The target was a cupin domain protein from Alphaproteobacteria, possibly a single domain of the full protein.

Target sequence: MKGFADDIEKLTEENDNFREVLYTGKSIQLVLMALKPGEEIGEEVHDDRDQFFRFETGSGEVWIDDVANQVKADDGVIVPAGAKHNVINTGSEPLRLYTIYGPPEHVEGTVHKTKAEADASHEHFDGRTTE

Starting antibody Fv, numbered sequentially along each chain: VH: EVQLVESGGGLVQPGGSLRLSCVASGFTFDDYNMNWVRQAPGKGLEWLSYITNDGDVTYYADSVKGRFTISRDNAKNSMYLQMNSLRAEDTAVYYCVRSGPPNLPGGAERALASWGQGTLVTVSS VL: DIVMTQSPLSLPVTPGEPASISCRSSQSLQRSEFNLLDWYLQKPGQSPQLLIYLASNRFSGVPDRFSGSGSGTDFTLKISRVEAEDVGVYYCMQTYYLLTFGQGTRLEIK

In silico complex, binder last:
């Protein structure tokens, strides 16, 4: 198996897709995200997984159980399983981040170019890993 | 008692620069986000800028983005507004404003809870 | 940009009577169960003061004759019995994306 070893900061900074799955392991999944100014991931709860976020550009908020947490480049956030959360670009530049789900949430290789495409999608992790 | 005292206002020519200061007392300054709000003579309120309690994140209204810079020095209990490329429409009273208490649900801390007396900036040739 | 529209712009009232001020936003201000809309009063010659936050919560020291209501795009500030000290300009402000004031409603005693 090759695994994944790359400059995640650079990949995140260059990403313009709303969501792009980079690597799907058995227990964790690495995903790039980018939000336009005023855009949000959307309120959700993941009962069965923790989610880590690392922000590389821009500024915004992560709401966890209705409390807003300000974020900017180099900040990290953990949303534990069962917590209601949302990620909101409150700034005027793209908010670029990578996120790690534990366990995987999305189908291996998924790319959503826009939030509208992501919202229209009904894909969910089907057990297929990158390797 | 919460006190916010603005200074640095005055007469300035178009294209000029001015730096406003706000000195805070009566509360733990670095627990609170801070704002600048202005009011042109005879006009309504316009929010301009916001800075987080630690100074790490700033936001600007489109009308001043690229020309104005908010900053703070928590060791001096002070907030600043650097205003460059001033225009006649920037003529206003400028208010230093403290946000609400931290860590409230629903983003309640964004409320503009405590206001200074304001300092007048006049941009005239 | 979120546009905030107040009505009426001028509101003459008789002391002791109720008053109602409307604020409408160009998009929903609801995030989760919260409506991100505040109300302010600027009395003549004074700095503005916070009255209501998150659409319906009275700020500390605000008399209970002031109440806020509404959700989504439509919000109302009510004064159950107007008093002489209530004269001034009332502003709504959204906090959903940045901060934007309405144009103001001038309340006057007639």
């Amino acid at each position: 198996m090759k695994g994944f070893a790359d400059d995640i900061e650079k990949l995140t900074e260059e990403n313009d897709n709303f969501r792009e799955v980079l690597y799907t392991g058995k227990s964790i999944q690495l995903v790039l995200m980018a939000l336009k100014p005023g855009e949000e991931i959307g309120e959700e709860v993941h009962d069965d997984r923790d989610q880590f976020f690392r922000f590389e550009t821009g500024s915004g908020e992560v709401w966890i159980d209705d409390v807003a947490n300000q974020v900017k480049a180099d900040d990290g956030v953990i949303v534990p399983a069962g917590a209601k959360h949302n990620v909101i670009n409150t700034g005027s530049e793209p908010l670029r981040l990578y996120t790690i789900y534990g366990p995987p949430e999305h189908v291996e290789g998924t790319v959503h170019k826009t939030k509208a495409e992501a919202d229209a999608s009904h894909e969910h992790f089907d057990g297929r890993t990158t390797e | 008692e919460v006190q916010l005292v603005e200074s640095g206002g005055g007469l300035v020519q178009p294209g000029g620069s001015l730096r406003l200061s706000c000195v805070a007392s009566g509360f733990t300054f670095d627990d609170y986000n801070m704002n600048w709000v202005r009011q042109a003579p005879g006009k309504g309120l316009e929010w301009l800028s916001y800075i987080t309690n630690d100074g790490d994140v700033t936001y600007y209204a489109d009308s001043v983005k690229g020309r104005f810079t908010i900053s703070r020095d928590n060791a001096k209990n002070s907030m600043y507004l650097q205003m460059n490329s001033l225009r006649a429409e920037d003529t206003a009273v400028y208010y230093c404003v403290r946000s609400g208490p931290p860590n409230l649900p629903g983003g309640a801390e964004r409320a503009l809870a405590s206001w200074g007396q304001g300092t007048l900036v006049t941009v005239s040739s | 940009d979120i546009v905030m529209t107040q009505s009426p712009l001028s509101l003459p009232v008789t002391p002791g009577e109720p008053a109602s001020i409307s604020c409408r936003s160009s998009q929903s201000l609801q995030r989760s169960e919260f409506n991100l809309l505040d109300w302010y009063l600027q009395k003549p010659g004074q700095s503005p003061q916070l009255l209501i936050y998150l659409a319906s919560n009275r700020f500390s020291g605000v008399p209970d004759r002031f109440s806020g209501s509404g959700s989504g795009t439509d919000f109302t500030l009510k004064i159950s019995r107007v008093e002489a000290e209530d004269v001034g300009v009332y502003y709504c402000m959204q906090t959903y994306y940045l901060l934007t004031f309405g144009q103001g409603t001038r309340l006057e005693i007639k």

All structures and rankings were computed rather than measured, with the effect of each mutation inferred from the predicted interface.

The first variant combined heavy T52I and heavy N103G, and it ranked better than the starting design. In CDR-H2, Ile52 packed against target Gln70 as threonine had, while in CDR-H3, Gly103 only grazed target Val67, like the asparagine before it. Heavy Val57 gained packing on target Ser59, although heavy Glu109 came near the like-charged target Glu61. A more hydrophobic residue may suit the aliphatic part of Gln70, but neither mutation was tested alone. Both were carried forward in the running best.

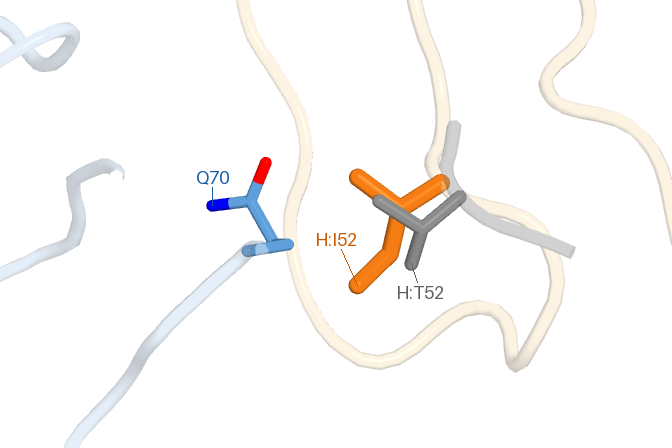
Heavy T52I beside target Gln70, with the old side chain in gray, the new one in orange and target residues in blue. These views use one predicted model apiece and draw its polar contacts as dashes; the discussion ignores those that don't recur across predictions.

Heavy Y59H with light S32Y ranked far worse than the running best, and the variant could not be placed confidently on the target. Heavy Tyr59, in CDR-H2, had hydrogen-bonded to target Gln70 and Thr90 and packed on Thr90 and Gly91. Light Ser32, in CDR-L1, had hydrogen-bonded to target Glu43, Asp66 and Lys84. Histidine may lack the reach of tyrosine at the first site, and tyrosine may crowd the polar cluster at the second.

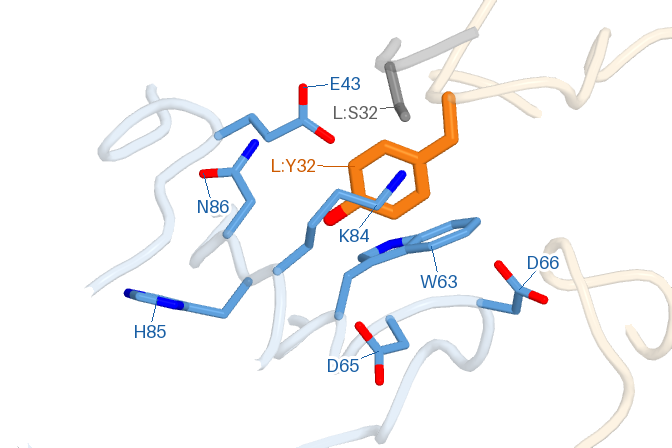
Light S32Y among target residues including Glu43, Asp66 and Lys84.

Pairing heavy D54E with heavy G106I also gave a far worse rank, with no reliable binding mode. Asp54 had made no consistent contact, whereas Gly106 in CDR-H3 had formed a main-chain hydrogen bond with the backbone of target Asp66. Such a close approach may leave little room for a branched side chain, making G106I the likelier cause.

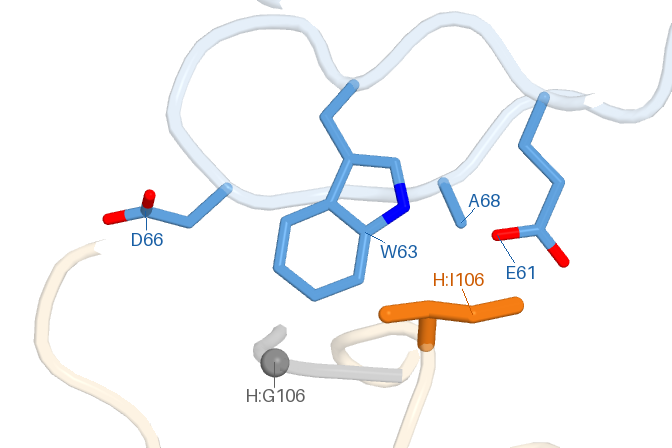
Heavy G106I, overlaid on the earlier pose, near target Glu61, Trp63, Asp66 and Ala68.

The variant carrying heavy D56S and heavy Y59R ranked far worse, and its position on the target was uncertain. Asp56 in CDR-H2 had packed against target Lys72 and formed a salt bridge with it, which neutral serine cannot do. Arginine can donate hydrogen bonds, but it replaced the rigid ring of Tyr59 with a flexible, charged chain. Either change could account for the result.

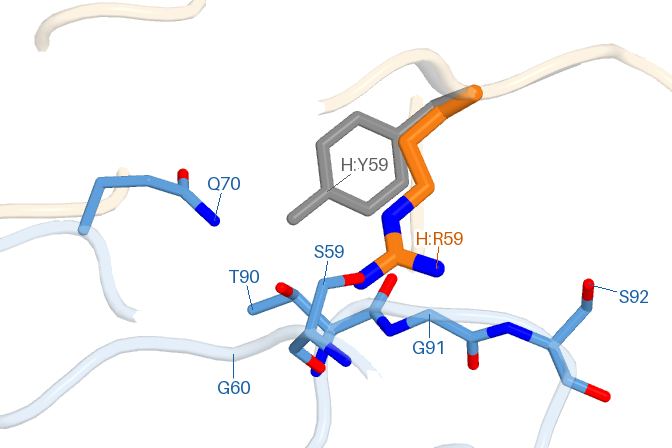
Heavy Y59R, overlaid on the earlier pose, near target Gln70, Thr90 and Gly91.

With heavy L104I and light F34H, the design ranked worse. Heavy Leu104 had brushed target Asp66, and isoleucine made no steady contact. In CDR-L1, light His34 kept the packing of phenylalanine on Asp66 and added a hydrogen bond to it. The contacts did not readily explain the decline, and the added bond was not enough to improve the variant.

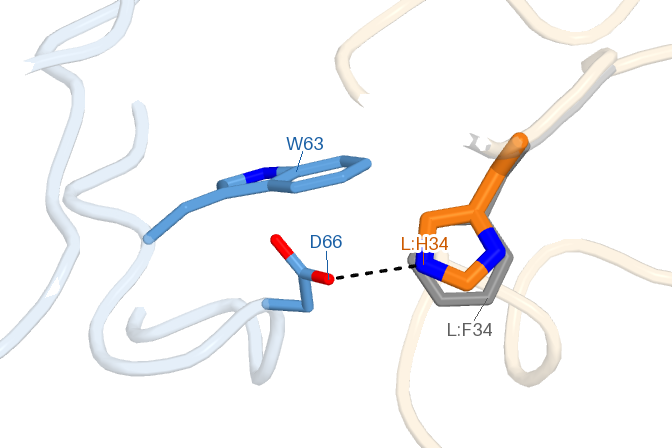
Light F34H beside target Trp63 and Asp66.

Heavy D54F and heavy Y59L together ranked far worse and yielded no dependable pose. The first put an aromatic ring at a position that had no steady contact. The second kept a hydrophobic side chain but removed the tyrosine hydroxyl, and leucine has nothing comparable to offer target Gln70 and Thr90.

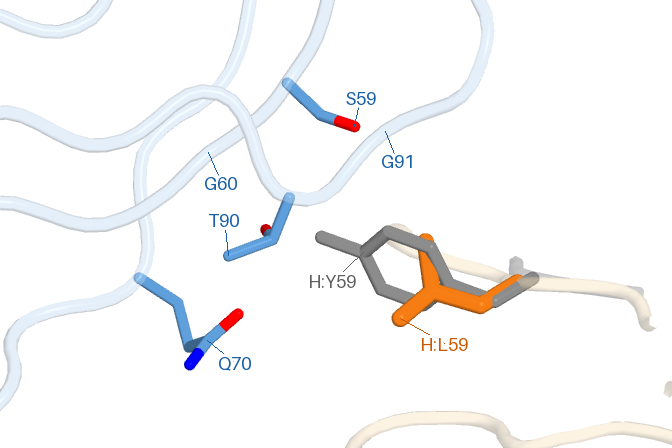
Heavy Y59L near target Ser59, Gln70, Thr90 and Gly91.

Combining light R31K with light Y96E made the rank far worse, leaving the complex poorly defined. Arg31 in CDR-L1 had formed a salt bridge with target Glu40 and packed on Trp63 and Ile88, while Tyr96 in CDR-L3 had hydrogen-bonded to the same glutamate. Lysine keeps the charge but lacks the flat guanidinium group that packs well on aromatic rings. Glutamate at light position 96 would be expected to repel Glu40.

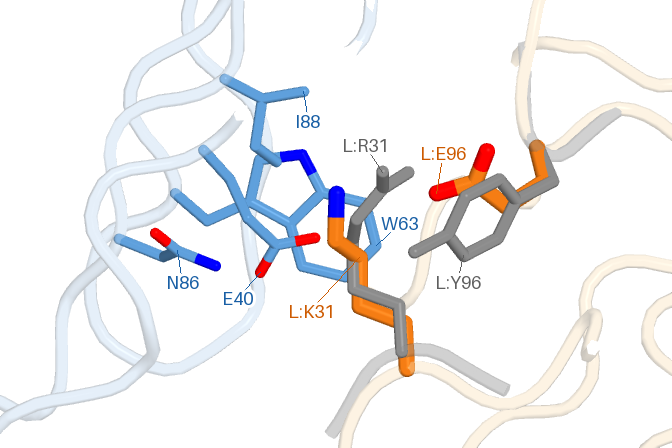
Light R31K and Y96E, overlaid on the earlier pose, near target Glu40, Trp63 and Ile88.

Heavy G103D and heavy R110K, both in CDR-H3, ranked better. Asp103 remained in marginal contact with target Val67, and Lys110 preserved the salt bridge that arginine had made with target Glu61. Heavy Val57 gained packing on target Gln70. The mutated residues kept the same contacts, so a subtle repositioning may have been responsible, and neither could be credited alone. This variant became the running best, with both mutations added to heavy T52I.

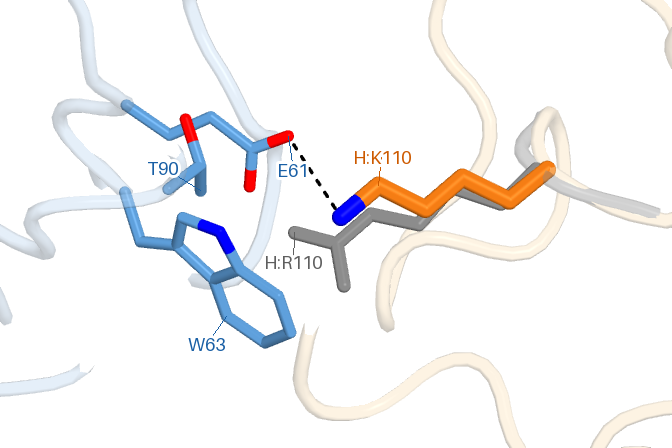
Heavy R110K near target Glu61, Trp63 and Thr90.

Heavy E109F with light E33S ranked far worse. Each removed a like-charge pairing, heavy Glu109 with target Glu61 and light Glu33 with target Asp66. Phe109 packed on target Ala68 and Gln70, Ser33 only skimmed target Asp66 and Lys84, and light Ser32 gained packing on target Trp63. However, heavy Ile52 and Val57 both lost their packing on Gln70. The new ring may have displaced CDR-H2, outweighing any relief of repulsion.

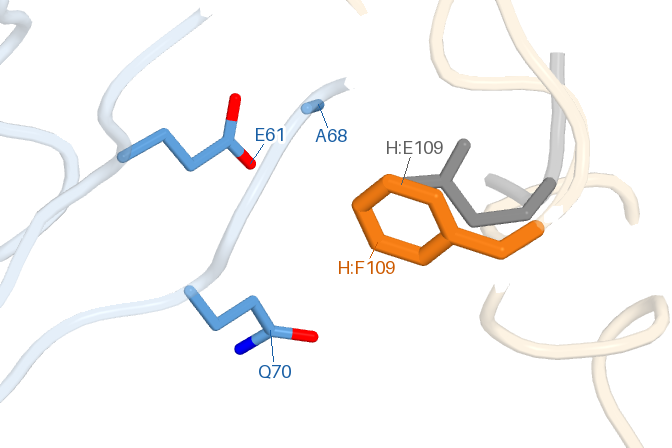
Heavy E109F near target Glu61, Ala68 and Gln70.

Light S32H and light F34Y left the rank essentially unchanged, and the running best was retained. His32 kept the hydrogen bond to target Asp66, gave up those to Glu43 and Lys84, and instead packed on Glu43 and Asn86 and hydrogen-bonded to Asn86. Tyr34 still packed on Asp66 and added a hydrogen bond to it. Heavy Val57 lost its contact with target Gln70. The gains and losses appeared to balance, suggesting that this polar patch accepts more than one arrangement.

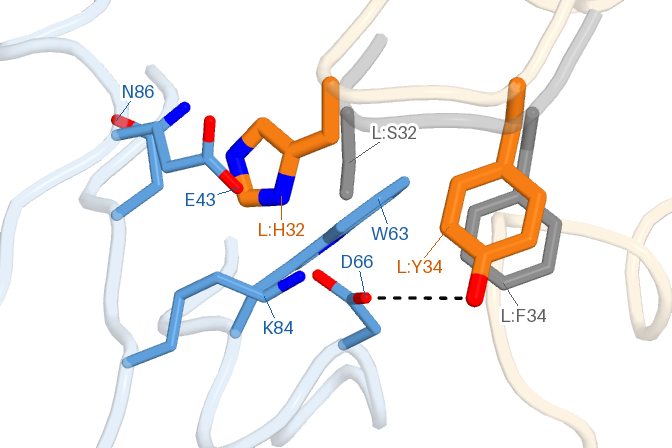
Light S32H and F34Y near target Glu43, Asp66, Lys84 and Asn86.

The combination of heavy Y59Q and heavy E109F ranked worse. Gln59 still packed on target Gly91, but lost the hydrogen bonds of tyrosine to Gln70 and Thr90 and its packing on Thr90. Phe109, free of the repulsion from target Glu61, packed on Ala68. Heavy Val57 again came away from Gln70, as in the earlier variant containing Phe109. A polar side chain alone did not appear to reproduce the role of Tyr59.

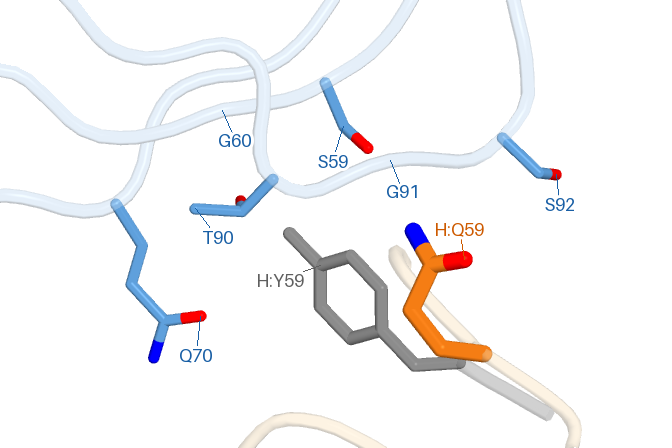
Heavy Y59Q near target Gln70, Thr90, Gly91 and Ser92.

Introducing heavy V57P and heavy P105G gave a far worse rank. Pro57 stayed against target Lys72 but exchanged packing on Gln70 for Ser59. Heavy Tyr59 also gained packing on target Ser59 and lost its hydrogen bond to Gln70. In CDR-H3, Pro105 had packed on target Asp66, whereas glycine only grazed Asp66 and Val67. Adding a proline to one loop and removing one from another may have altered the shape of both.

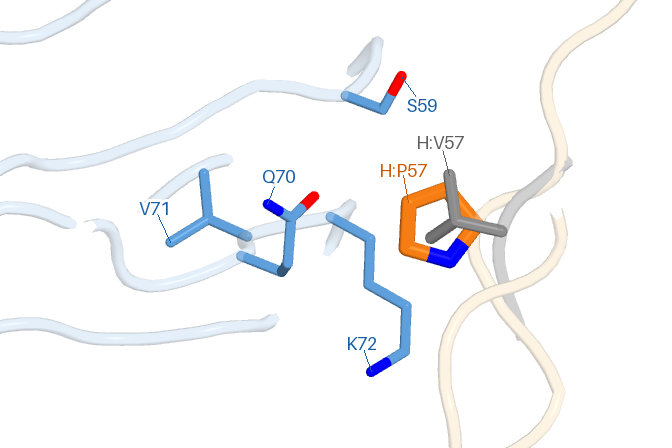
Heavy V57P near target Ser59, Gln70 and Lys72.

Heavy Y59K with light R31E ranked far worse, and no convincing pose emerged. Lysine removed the aromatic ring that had rested on target Thr90 and Gly91. The charge reversal at light position 31 would be expected to turn the salt bridge with target Glu40 into repulsion, and the shorter side chain could also forfeit packing on Trp63 and Ile88.

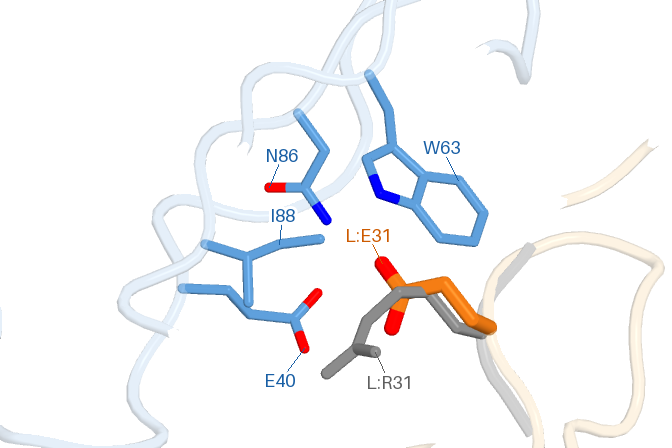
Light R31E, overlaid on the earlier pose, near target Glu40, Trp63 and Ile88.

When heavy P105V was joined by heavy G106A, the variant ranked worse. Val105 made only slight contact with target Asp66, where proline had packed. Ala106 preserved the backbone hydrogen bond to Asp66 and added packing on target Trp63 and Ala68. A methyl group therefore fitted in the model, and the decline may reflect lost proline packing or a less favorable loop conformation.

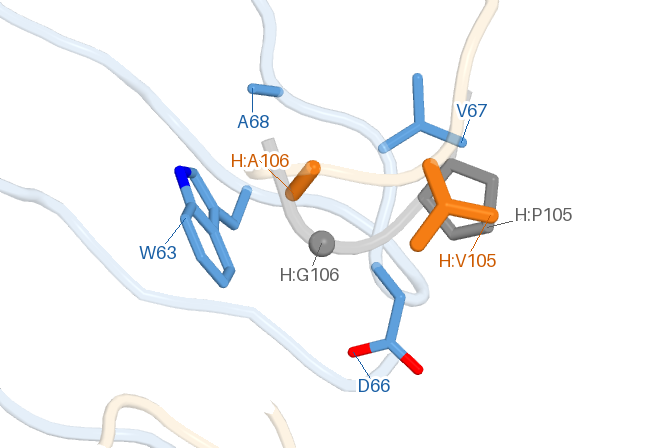
Heavy G106A and P105V near target Trp63, Asp66, Val67 and Ala68.

Heavy Y59H, this time with heavy G107S, ranked far worse and could not be positioned with confidence. Gly107 in CDR-H3 had only brushed target Trp63, although serine there could restrict the loop. Histidine at heavy position 59 had now accompanied a large decline with different partners, consistent with a need for the longer tyrosine to bridge target Gln70 and Thr90.

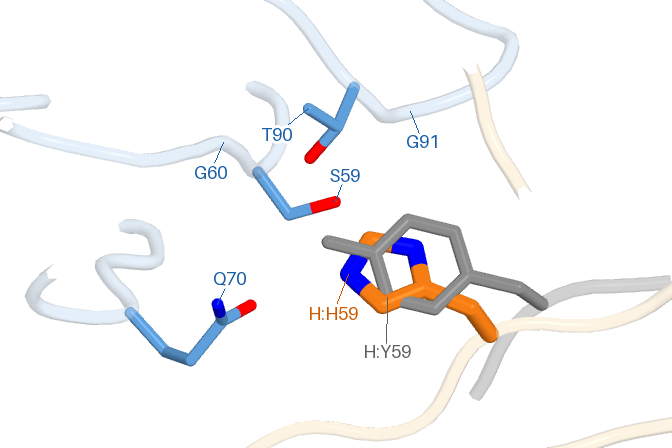
Heavy Y59H near target Ser59, Gln70, Thr90 and Gly91.

A far worse rank followed light E33R and light Y96R, again without a trustworthy pose. Glu33 had lain near target Asp66 and Tyr96 had hydrogen-bonded to target Glu40, so arginine might have complemented either acid. However, target Lys84 was also nearby, having formed a salt bridge with Glu33 in the starting design, and light Arg31 already engaged Glu40. Crowding of long, positive side chains was one possible explanation.

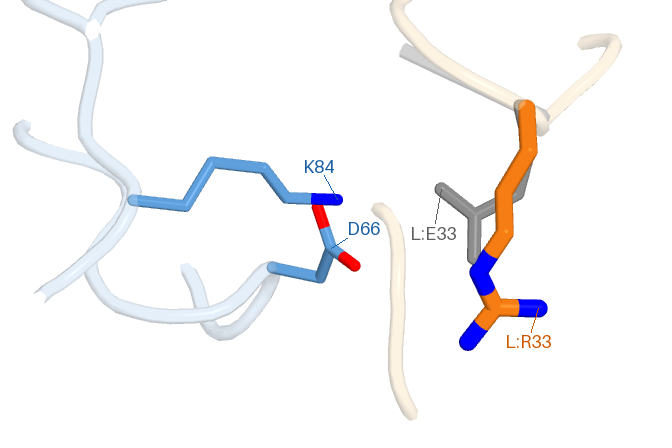
Light E33R, overlaid on the earlier pose, near target Asp66 and Lys84.

The variant with heavy P105D and light Y97V ranked far worse, and its binding mode was unresolved. Aspartate put a negative charge where heavy Pro105 had packed on target Asp66. In CDR-L3, light Tyr97 had packed on target Gly38 and Thr90 and hydrogen-bonded to the backbone of Gly91. Valine is much shorter and has no hydroxyl, so both mutations plausibly contributed.

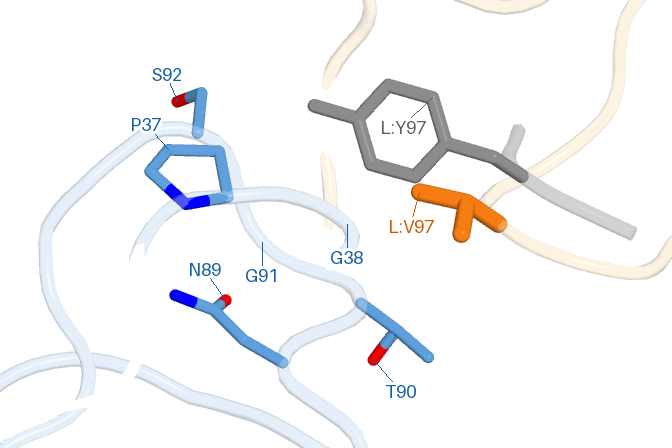
Light Y97V near target Gly38, Thr90 and Gly91.

The best design overall differed from the start by heavy T52I, N103D and R110K. It ranked far better than the starting design, and its predicted interface was moderately confident.

Final sequence: VH: EVQLVESGGGLVQPGGSLRLSCVASGFTFDDYNMNWVRQAPGKGLEWLSYIINDGDVTYYADSVKGRFTISRDNAKNSMYLQMNSLRAEDTAVYYCVRSGPPDLPGGAEKALASWGQGTLVTVSS VL: DIVMTQSPLSLPVTPGEPASISCRSSQSLQRSEFNLLDWYLQKPGQSPQLLIYLASNRFSGVPDRFSGSGSGTDFTLKISRVEAEDVGVYYCMQTYYLLTFGQGTRLEIK

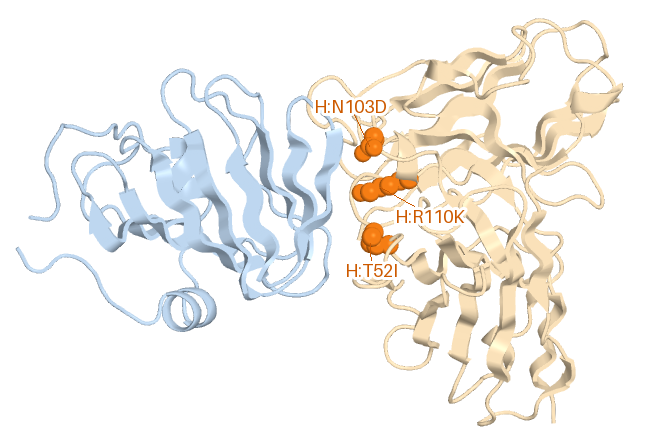
The final complex, with the target in pale blue, the binder in pale orange and side chains that differ from the start as orange spheres.

Because mutations were tested in pairs, the preferences of single positions remained inferences. The predictions favored tyrosines at heavy 59 and light 97, which packed on the target loop around Thr90 and Gly91 while supplying hydrogen bonds. Every variant that replaced either ranked worse or far worse. They also favored hydrophobic residues at heavy 52 and 57 against target Gln70, an acid at heavy 56 for Lys72, and a base at heavy 110 for Glu61, with lysine in the best design. Target Glu40 was best served by light Arg31, which also packed on Trp63 and Ile88, together with light Tyr96. Around target Asp66, the predictions favored heavy Pro105 and Gly106, a hydrogen-bonding serine or histidine at light 32, and phenylalanine or tyrosine at light 34.

The changes to avoid, on these predictions, were acids facing target Glu40 or Asp66 at light 31, light 96 or heavy 105, bulk at heavy 106, and changes that drew CDR-H2 away from Gln70. No variant that removed the like-charge pairing at heavy Glu109 or light Glu33 ranked better. The predictions favored keeping the existing network of tyrosines, salt bridges and close backbone contact over adding new contacts at its expense.